Our starting design was a nanobody of 118 residues, modelled against a bacterial protein, Immunity protein 70.

The target: MAVGITVGPITAEIGTGSFVHAFFSTVSVHCEPNGWGTRYPRLMNHLYQGYLSHSQAAEALEELQDAHAVLDKVSPSKVVWDVEDLSAQPPWGTNISSDITSLGNYFVSSTGRDLFALLKEILQLSIDRQKDATLG

The starting nanobody: QVQLVEYGGGSVQAGGYLRLSCVASGSISRIFIMGWYRQAPGKERELVASIWFGGRTNYADSVKGRFTISRDNAKNTVYLQMNSLKPEDTAVYYCAADVSNRPDGDYWGQGTQVTVSS

Numbering runs sequentially along each chain and follows no antibody scheme. Every structure and effect here was computed rather than measured, so real binding may differ.

All three binding loops met the target. From CDR1, Arg30 reached target Tyr48 and Glu84, Phe32 lay against a helix, and Ile33 touched target Met1. From CDR2, Trp52 nestled among target Val3, Gly17, Val20, Leu135 and Gly136, flanked by the binder's Phe53 and Arg56. From CDR3, Asp98 hydrogen-bonded to target Gly17 and Ser18, and Asp106 to the backbone of target Met1.

Each step made one or two swaps in the parent sequence, meaning the best design up to that point.

## Step 1: F32Y and D106I

Binder Phe32 rested on target Gly17, Ser18 and His21, while Asp106 bonded to the backbone of target Met1. With the starting design as the baseline, F32Y and D106I together sharply lowered predicted affinity.

Tyr32 kept the same neighbours, but Ile106 merely leaned on Met1, and binder Asp98 lost its hydrogen bond to Ser18. Those missing bonds may explain the drop, though neither swap was tested alone.

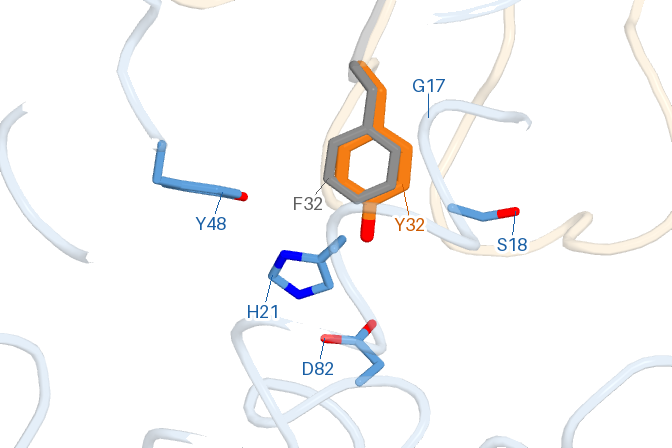
F32Y beside target Gly17, Ser18 and His21, with the old side chain gray, the new one orange and target residues blue. Each close-up shows one of several predicted models, with close polar atoms joined by dashes; the discussion ignores those that don't recur across predictions.

## Step 2: I33M

Binder Ile33 touched only target Met1. With I33M included, the binder was predicted to outbind the parent sequence by a wide margin, and the swap was carried forward.

Met33 kept that contact and added target Val3 and Gly136. A longer, flexible, unbranched side chain probably fitted better where the two ends of the target chain met.

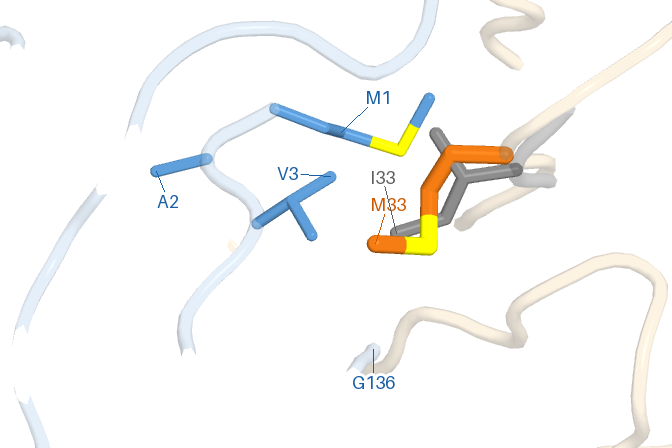
I33M with target Met1, Ala2, Val3 and Gly136.

## Step 3: R30D

R30D reversed the charge of binder Arg30, which had a hydrogen bond to target Tyr48 and a salt bridge to target Glu84. The predicted outcome was a large loss of affinity.

The variant could not be placed reliably, so its contacts were unknown. Plausibly, aspartate both removed the salt bridge and repelled Glu84.

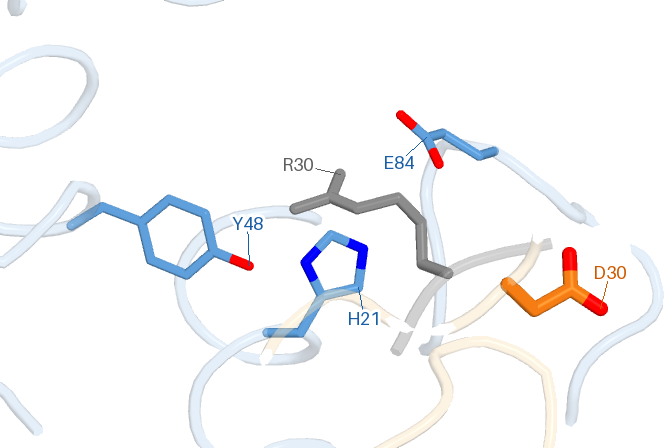
R30D with target His21, Tyr48 and Glu84.

## Step 4: D104S

Over in CDR3, Asp104 lay against target Pro91. Relative to the parent sequence, D104S kept predicted affinity near baseline and was not adopted.

Ser104 made no lasting contact with the target. That suggested the touch on Pro91 had been worth little, as we might expect of a charged group beside a nonpolar ring.

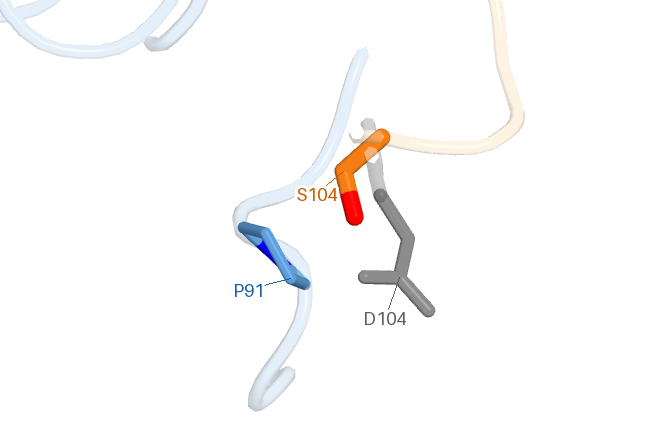
D104S with target Pro91.

## Step 5: D104V

D104V put a hydrophobic side chain in place of the same aspartate beside target Pro91. With it, the binder was expected to track the parent sequence closely, so Asp104 stayed.

Valine found no stable partner either. Apparently, hydrophobicity alone could not make this position engage the proline.

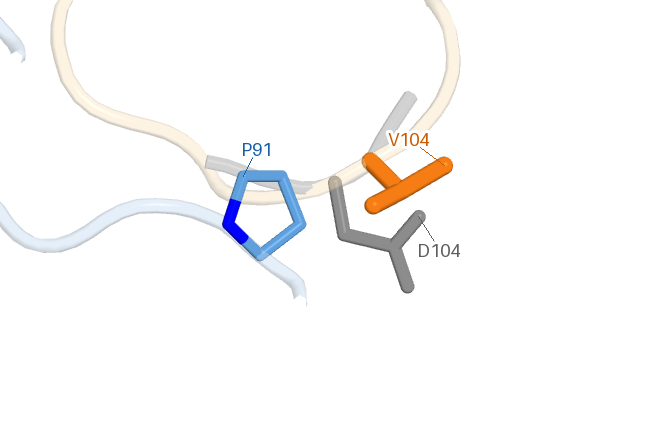
D104V with target Pro91.

## Step 6: M33A and D106V

M33A shortened the side chain spanning target Met1, Val3 and Gly136, while D106V replaced the aspartate bonded to Met1's backbone. For this pair, the prediction was a steep loss of affinity.

Both new residues touched only Met1, and binder Asp98 lost its hydrogen bonds to target Ser18. Either swap could have been responsible: alanine gave up methionine's reach, and the polar losses echoed step 1, which also removed Asp106.

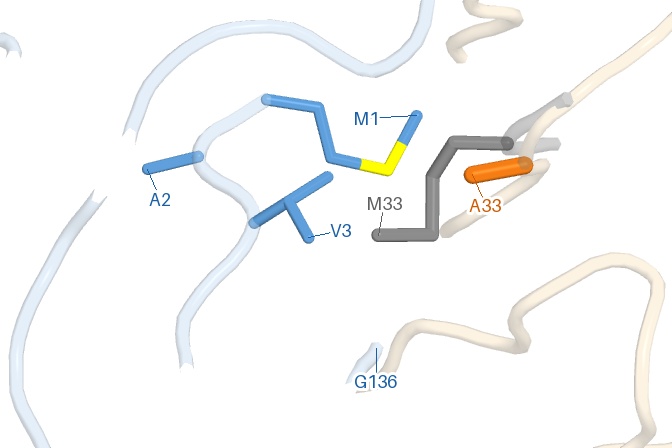
M33A with target Met1, Ala2, Val3 and Gly136.

## Step 7: F53Y

F53Y added a hydroxyl to the binder ring resting on target Tyr48 and Gln49. Compared with the parent sequence, it lowered computed affinity.

Tyr53 had no settled contact, and binder Asp104 left target Pro91. Binder Trp52 gained packing against Tyr48, and Ser100 a hydrogen bond to target Asp82, but these apparently did not compensate. Perhaps the ring's old seat could not accommodate a hydroxyl.

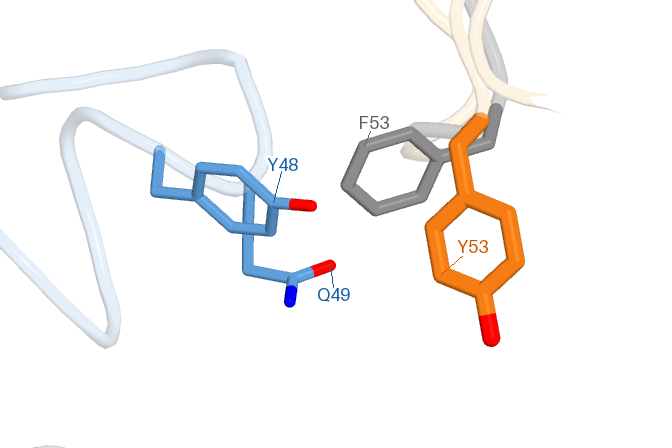
F53Y with target Tyr48 and Gln49.

## Step 8: A97P

Ala97, at the base of CDR3, only grazed target Met1. A binder carrying A97P was predicted to fall far short of the parent sequence.

No dependable binding arrangement emerged. Proline restricts the backbone and lacks an amide hydrogen, so it may have distorted the loop that presented the neighbouring Asp98.

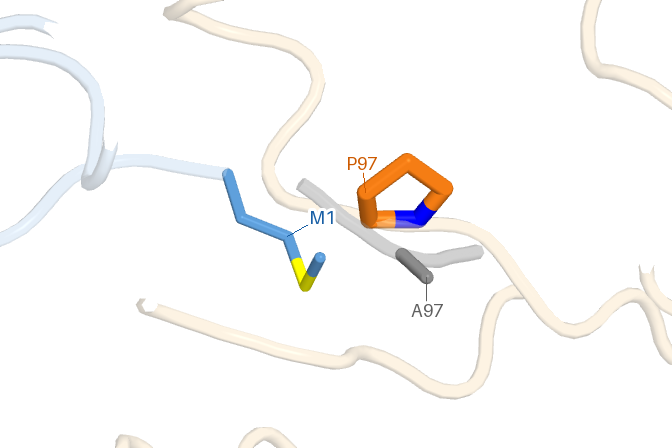
A97P near target Met1, with the variant laid onto the earlier design's pose.

## Step 9: T57A

T57A trimmed a CDR2 threonine that had no consistent contact with the target. The predicted result was a gain of affinity, and the swap joined the parent sequence.

Ala57 did not engage the target either, so the contacts did not explain the gain. An effect on the loop's shape was one possibility.

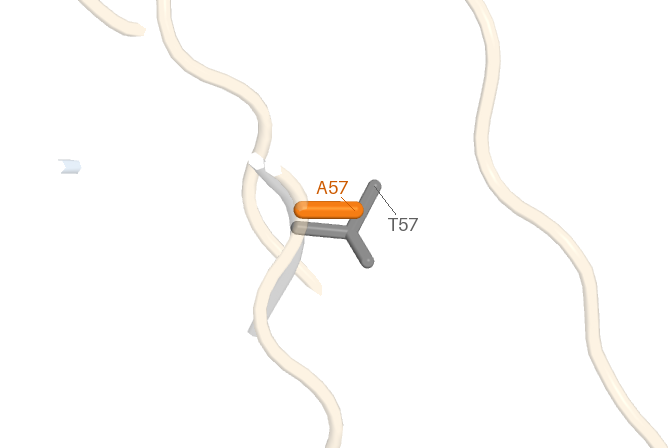
T57A, with no target residue close enough to be drawn.

## Step 10: F32R

F32R put a positive charge where the binder's ring covered target Gly17, Ser18 and His21. Against the updated parent sequence, it reduced modelled affinity.

Arg32 packed and hydrogen-bonded with His21 and formed a salt bridge to target Glu84, while binder Trp52 and Ser100 also gained contacts. However, the packing on Gly17 and Ser18 went, as did binder Arg30's bond to target Tyr48. The two nearby arginines may have competed for the same patch.

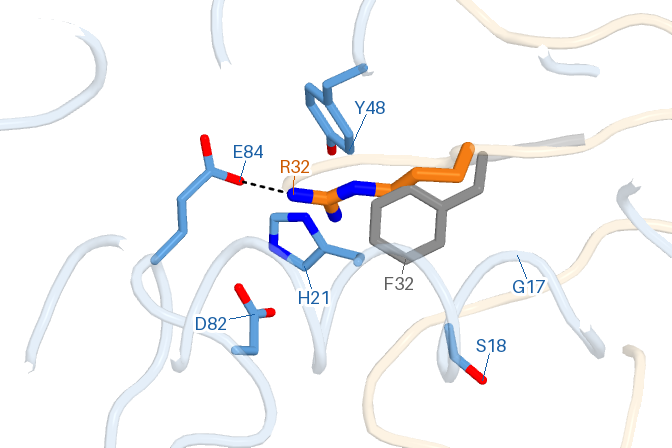
F32R with target Gly17, Ser18, His21, Tyr48 and Glu84.

## Step 11: D104E

By now binder Asp104 only brushed target Pro91. With D104E, which lengthened the side chain but kept its charge, the binder was predicted to roughly match the parent sequence, which stayed as it was.

Glu104 found no regular partner, and binder Pro103 lost its packing on target Trp81. As with serine and valine, this position seemed to contribute little.

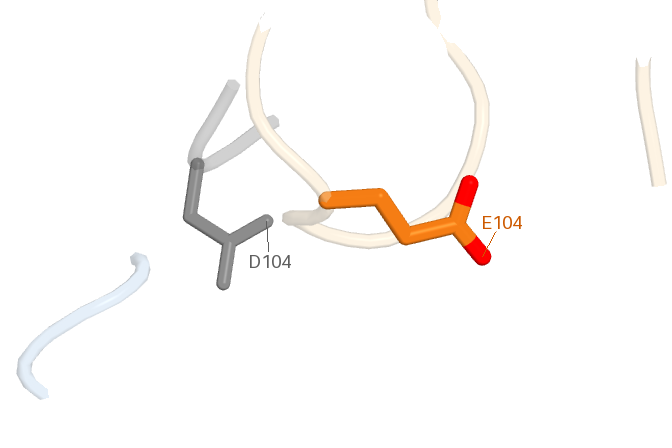
D104E, with the old binder laid onto the new pose and no target residue close enough to be drawn.

## Step 12: F32L and R56V

F32L changed the ring on target Gly17, Ser18 and His21, and R56V replaced an arginine that now touched only target Thr134. The computed outcome was a gain of affinity, and both swaps were kept.

Leu32 preserved the helix contacts, while Val56 met target Gly50, Thr134, Leu135 and Gly136. Binder Ser50 gained target Met1, and Ser100 gained target His21 and Asp82, although Arg30 lost its bond to target Tyr48. Compact valine probably suited the target's last strand, but the credit belonged to the pair.

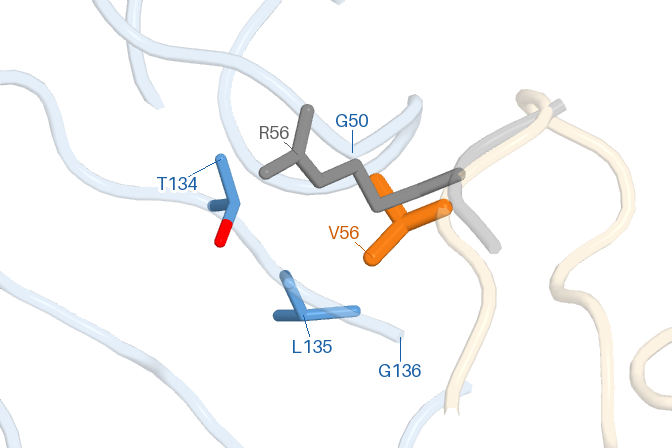
R56V with target Gly50, Thr134, Leu135 and Gly136.

## Step 13: N101D

Binder Asn101 sat against target Asp85 and hydrogen-bonded to it. Taking the new parent sequence as the baseline, N101D left predicted affinity about level and was set aside.

Asp101 lost that bond and just skimmed target Asp82. Perhaps the site was exposed enough for water to replace the bond and soften the repulsion between acids.

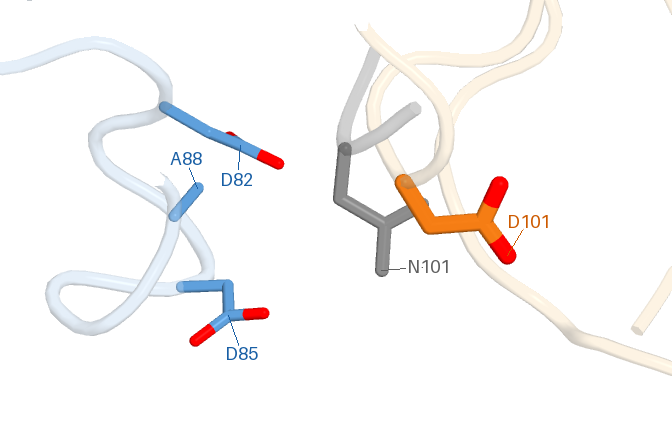
N101D with target Asp82, Asp85 and Ala88.

## Step 14: G35R and G54I

Binder Gly35 and Gly54 scarcely reached target Met1 and Gln49, respectively. With G35R and G54I included, the binder was expected to underperform the parent sequence severely.

The modelled complex was too uncertain to read. Bulky side chains may have crowded the interface or strained a backbone that relied on glycine, and the two effects could not be separated.

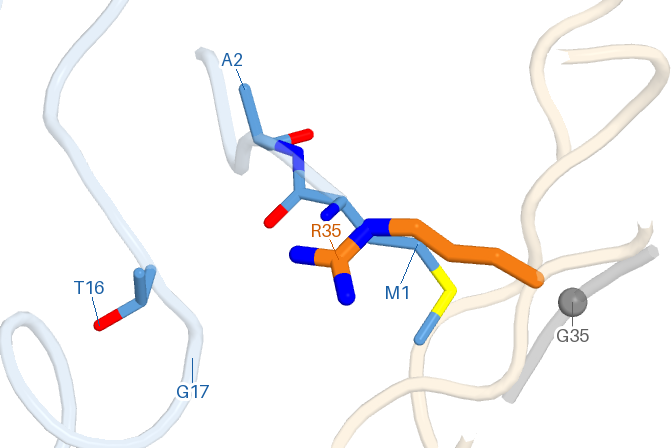
G35R near target Met1, Ala2, Thr16 and Gly17, with the variant laid onto the earlier design's pose.

## Step 15: L32N

L32N gave the binder a polar side chain where leucine lay on target Gly17, Ser18 and His21. The prediction was essentially no change in affinity, so leucine remained.

Asn32 touched only Gly17. Binder Met33 lost target Gly136, and Ser100 lost target His21 and Asp82, but Arg30 picked up His21, and both it and Trp52 gained contacts with target Tyr48. These shifts may have cancelled out.

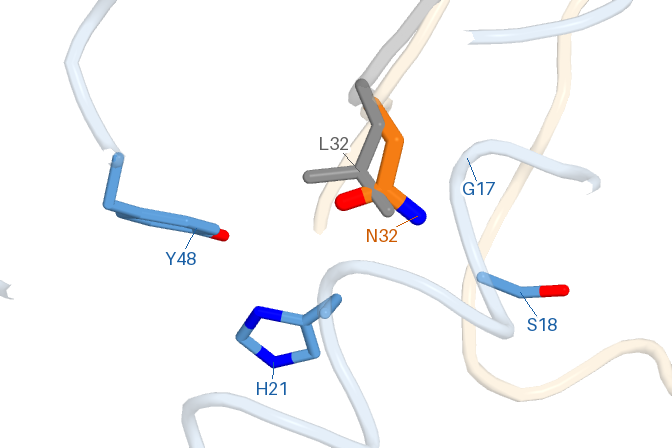
L32N with target Gly17, Ser18, His21 and Tyr48.

## Step 16: N58T

Binder Asn58 hydrogen-bonded to the backbone of target Gly136. Set against the parent sequence, N58T held computed affinity near baseline and was not taken up.

Thr58 made only a glancing contact with Gly136, which suggested that this hydrogen bond was dispensable.

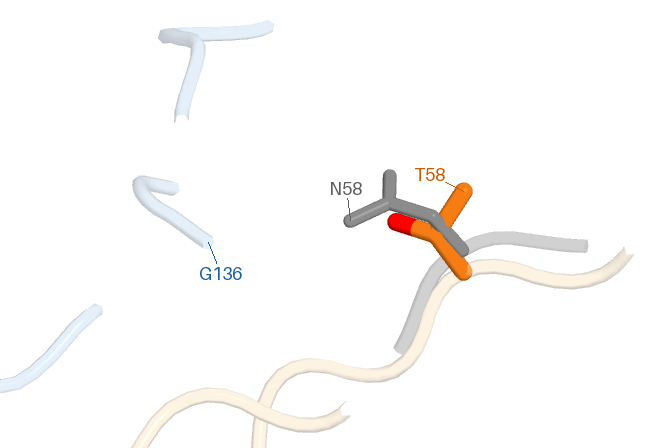
N58T with target Gly136.

## Step 17: W52L and N58R

Binder Trp52 lay among target Val3, Gly17, Val20, Leu135 and Gly136 and bonded to the backbone of target Tyr48, while Asn58 bonded to Gly136. With W52L and N58R, the design was predicted to bind far more weakly than the parent sequence.

There was no trustworthy pose to inspect. Leucine could supply neither tryptophan's broad surface nor its side-chain hydrogen bond, a likely cause, though the long, charged Arg58 may also have contributed.

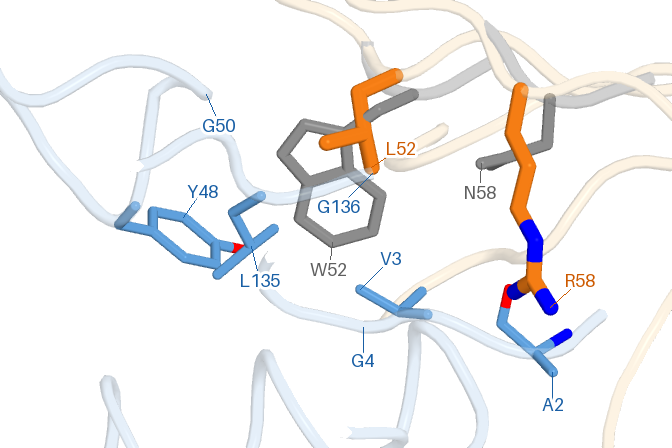
W52L and N58R with target Val3, Tyr48, Leu135 and Gly136.

## Step 18: M33Y and G54S

M33Y replaced the methionine against target Met1, Val3 and Gly136, and G54S changed the glycine just within reach of target Gln49. The predicted outcome was a large loss of affinity.

Tyr33 kept Met1 and Gly136 but missed Val3. Ser54 bonded to the backbone of Gln49, and binder Arg102's backbone bonded to target Ser18. Meanwhile, binder Tyr37 lost its hydrogen bond to Met1, Ser50 its packing there, and Val56 its contact with target Thr134. The rigid ring may have disturbed the fit around Met1, though losing the glycine could also have mattered.

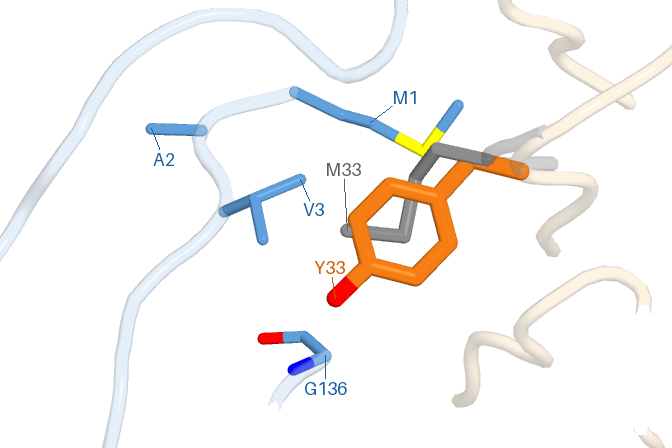
M33Y with target Met1, Ala2, Val3 and Gly136.

## What this target wanted

The best design came from step 12. It carried F32L, I33M, R56V and T57A, had a confidently modelled interface, and was predicted to bind far better than the start.

Its sequence: QVQLVEYGGGSVQAGGYLRLSCVASGSISRILMMGWYRQAPGKERELVASIWFGGVANYADSVKGRFTISRDNAKNTVYLQMNSLKPEDTAVYYCAADVSNRPDGDYWGQGTQVTVSS

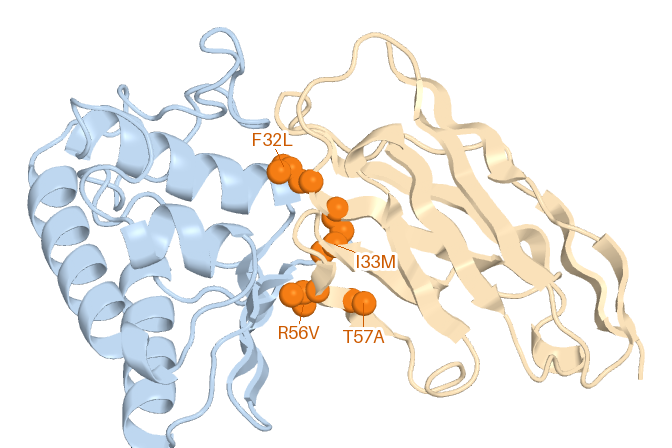
The whole final complex, with the target pale blue, the binder pale orange and the side chains that differ from the start as orange spheres.

The predictions favored a hydrophobic centre where the target's two ends met. On the binder, that meant a flexible methionine at 33, the clearest single gain, alongside a broad tryptophan at 52, phenylalanine at 53 and probably a compact valine at 56. Around it, they favored keeping Arg30 opposite target Glu84 and Asp98 bonded to the helix at target Gly17 and Ser18.

Leucine and asparagine served about equally at binder position 32, and alanine helped at 57 for reasons the contacts left open. Positions 58, 101 and 104 tolerated the single swaps tried.

The predictions argued against an acid at 30, arginine at 32, tyrosine at 53 and proline at 97. With less certainty, because those swaps came in pairs, they also argued against shrinking Trp52, putting alanine or tyrosine at 33, enlarging Gly35 or Gly54, and trading Asp106 for a hydrophobic side chain.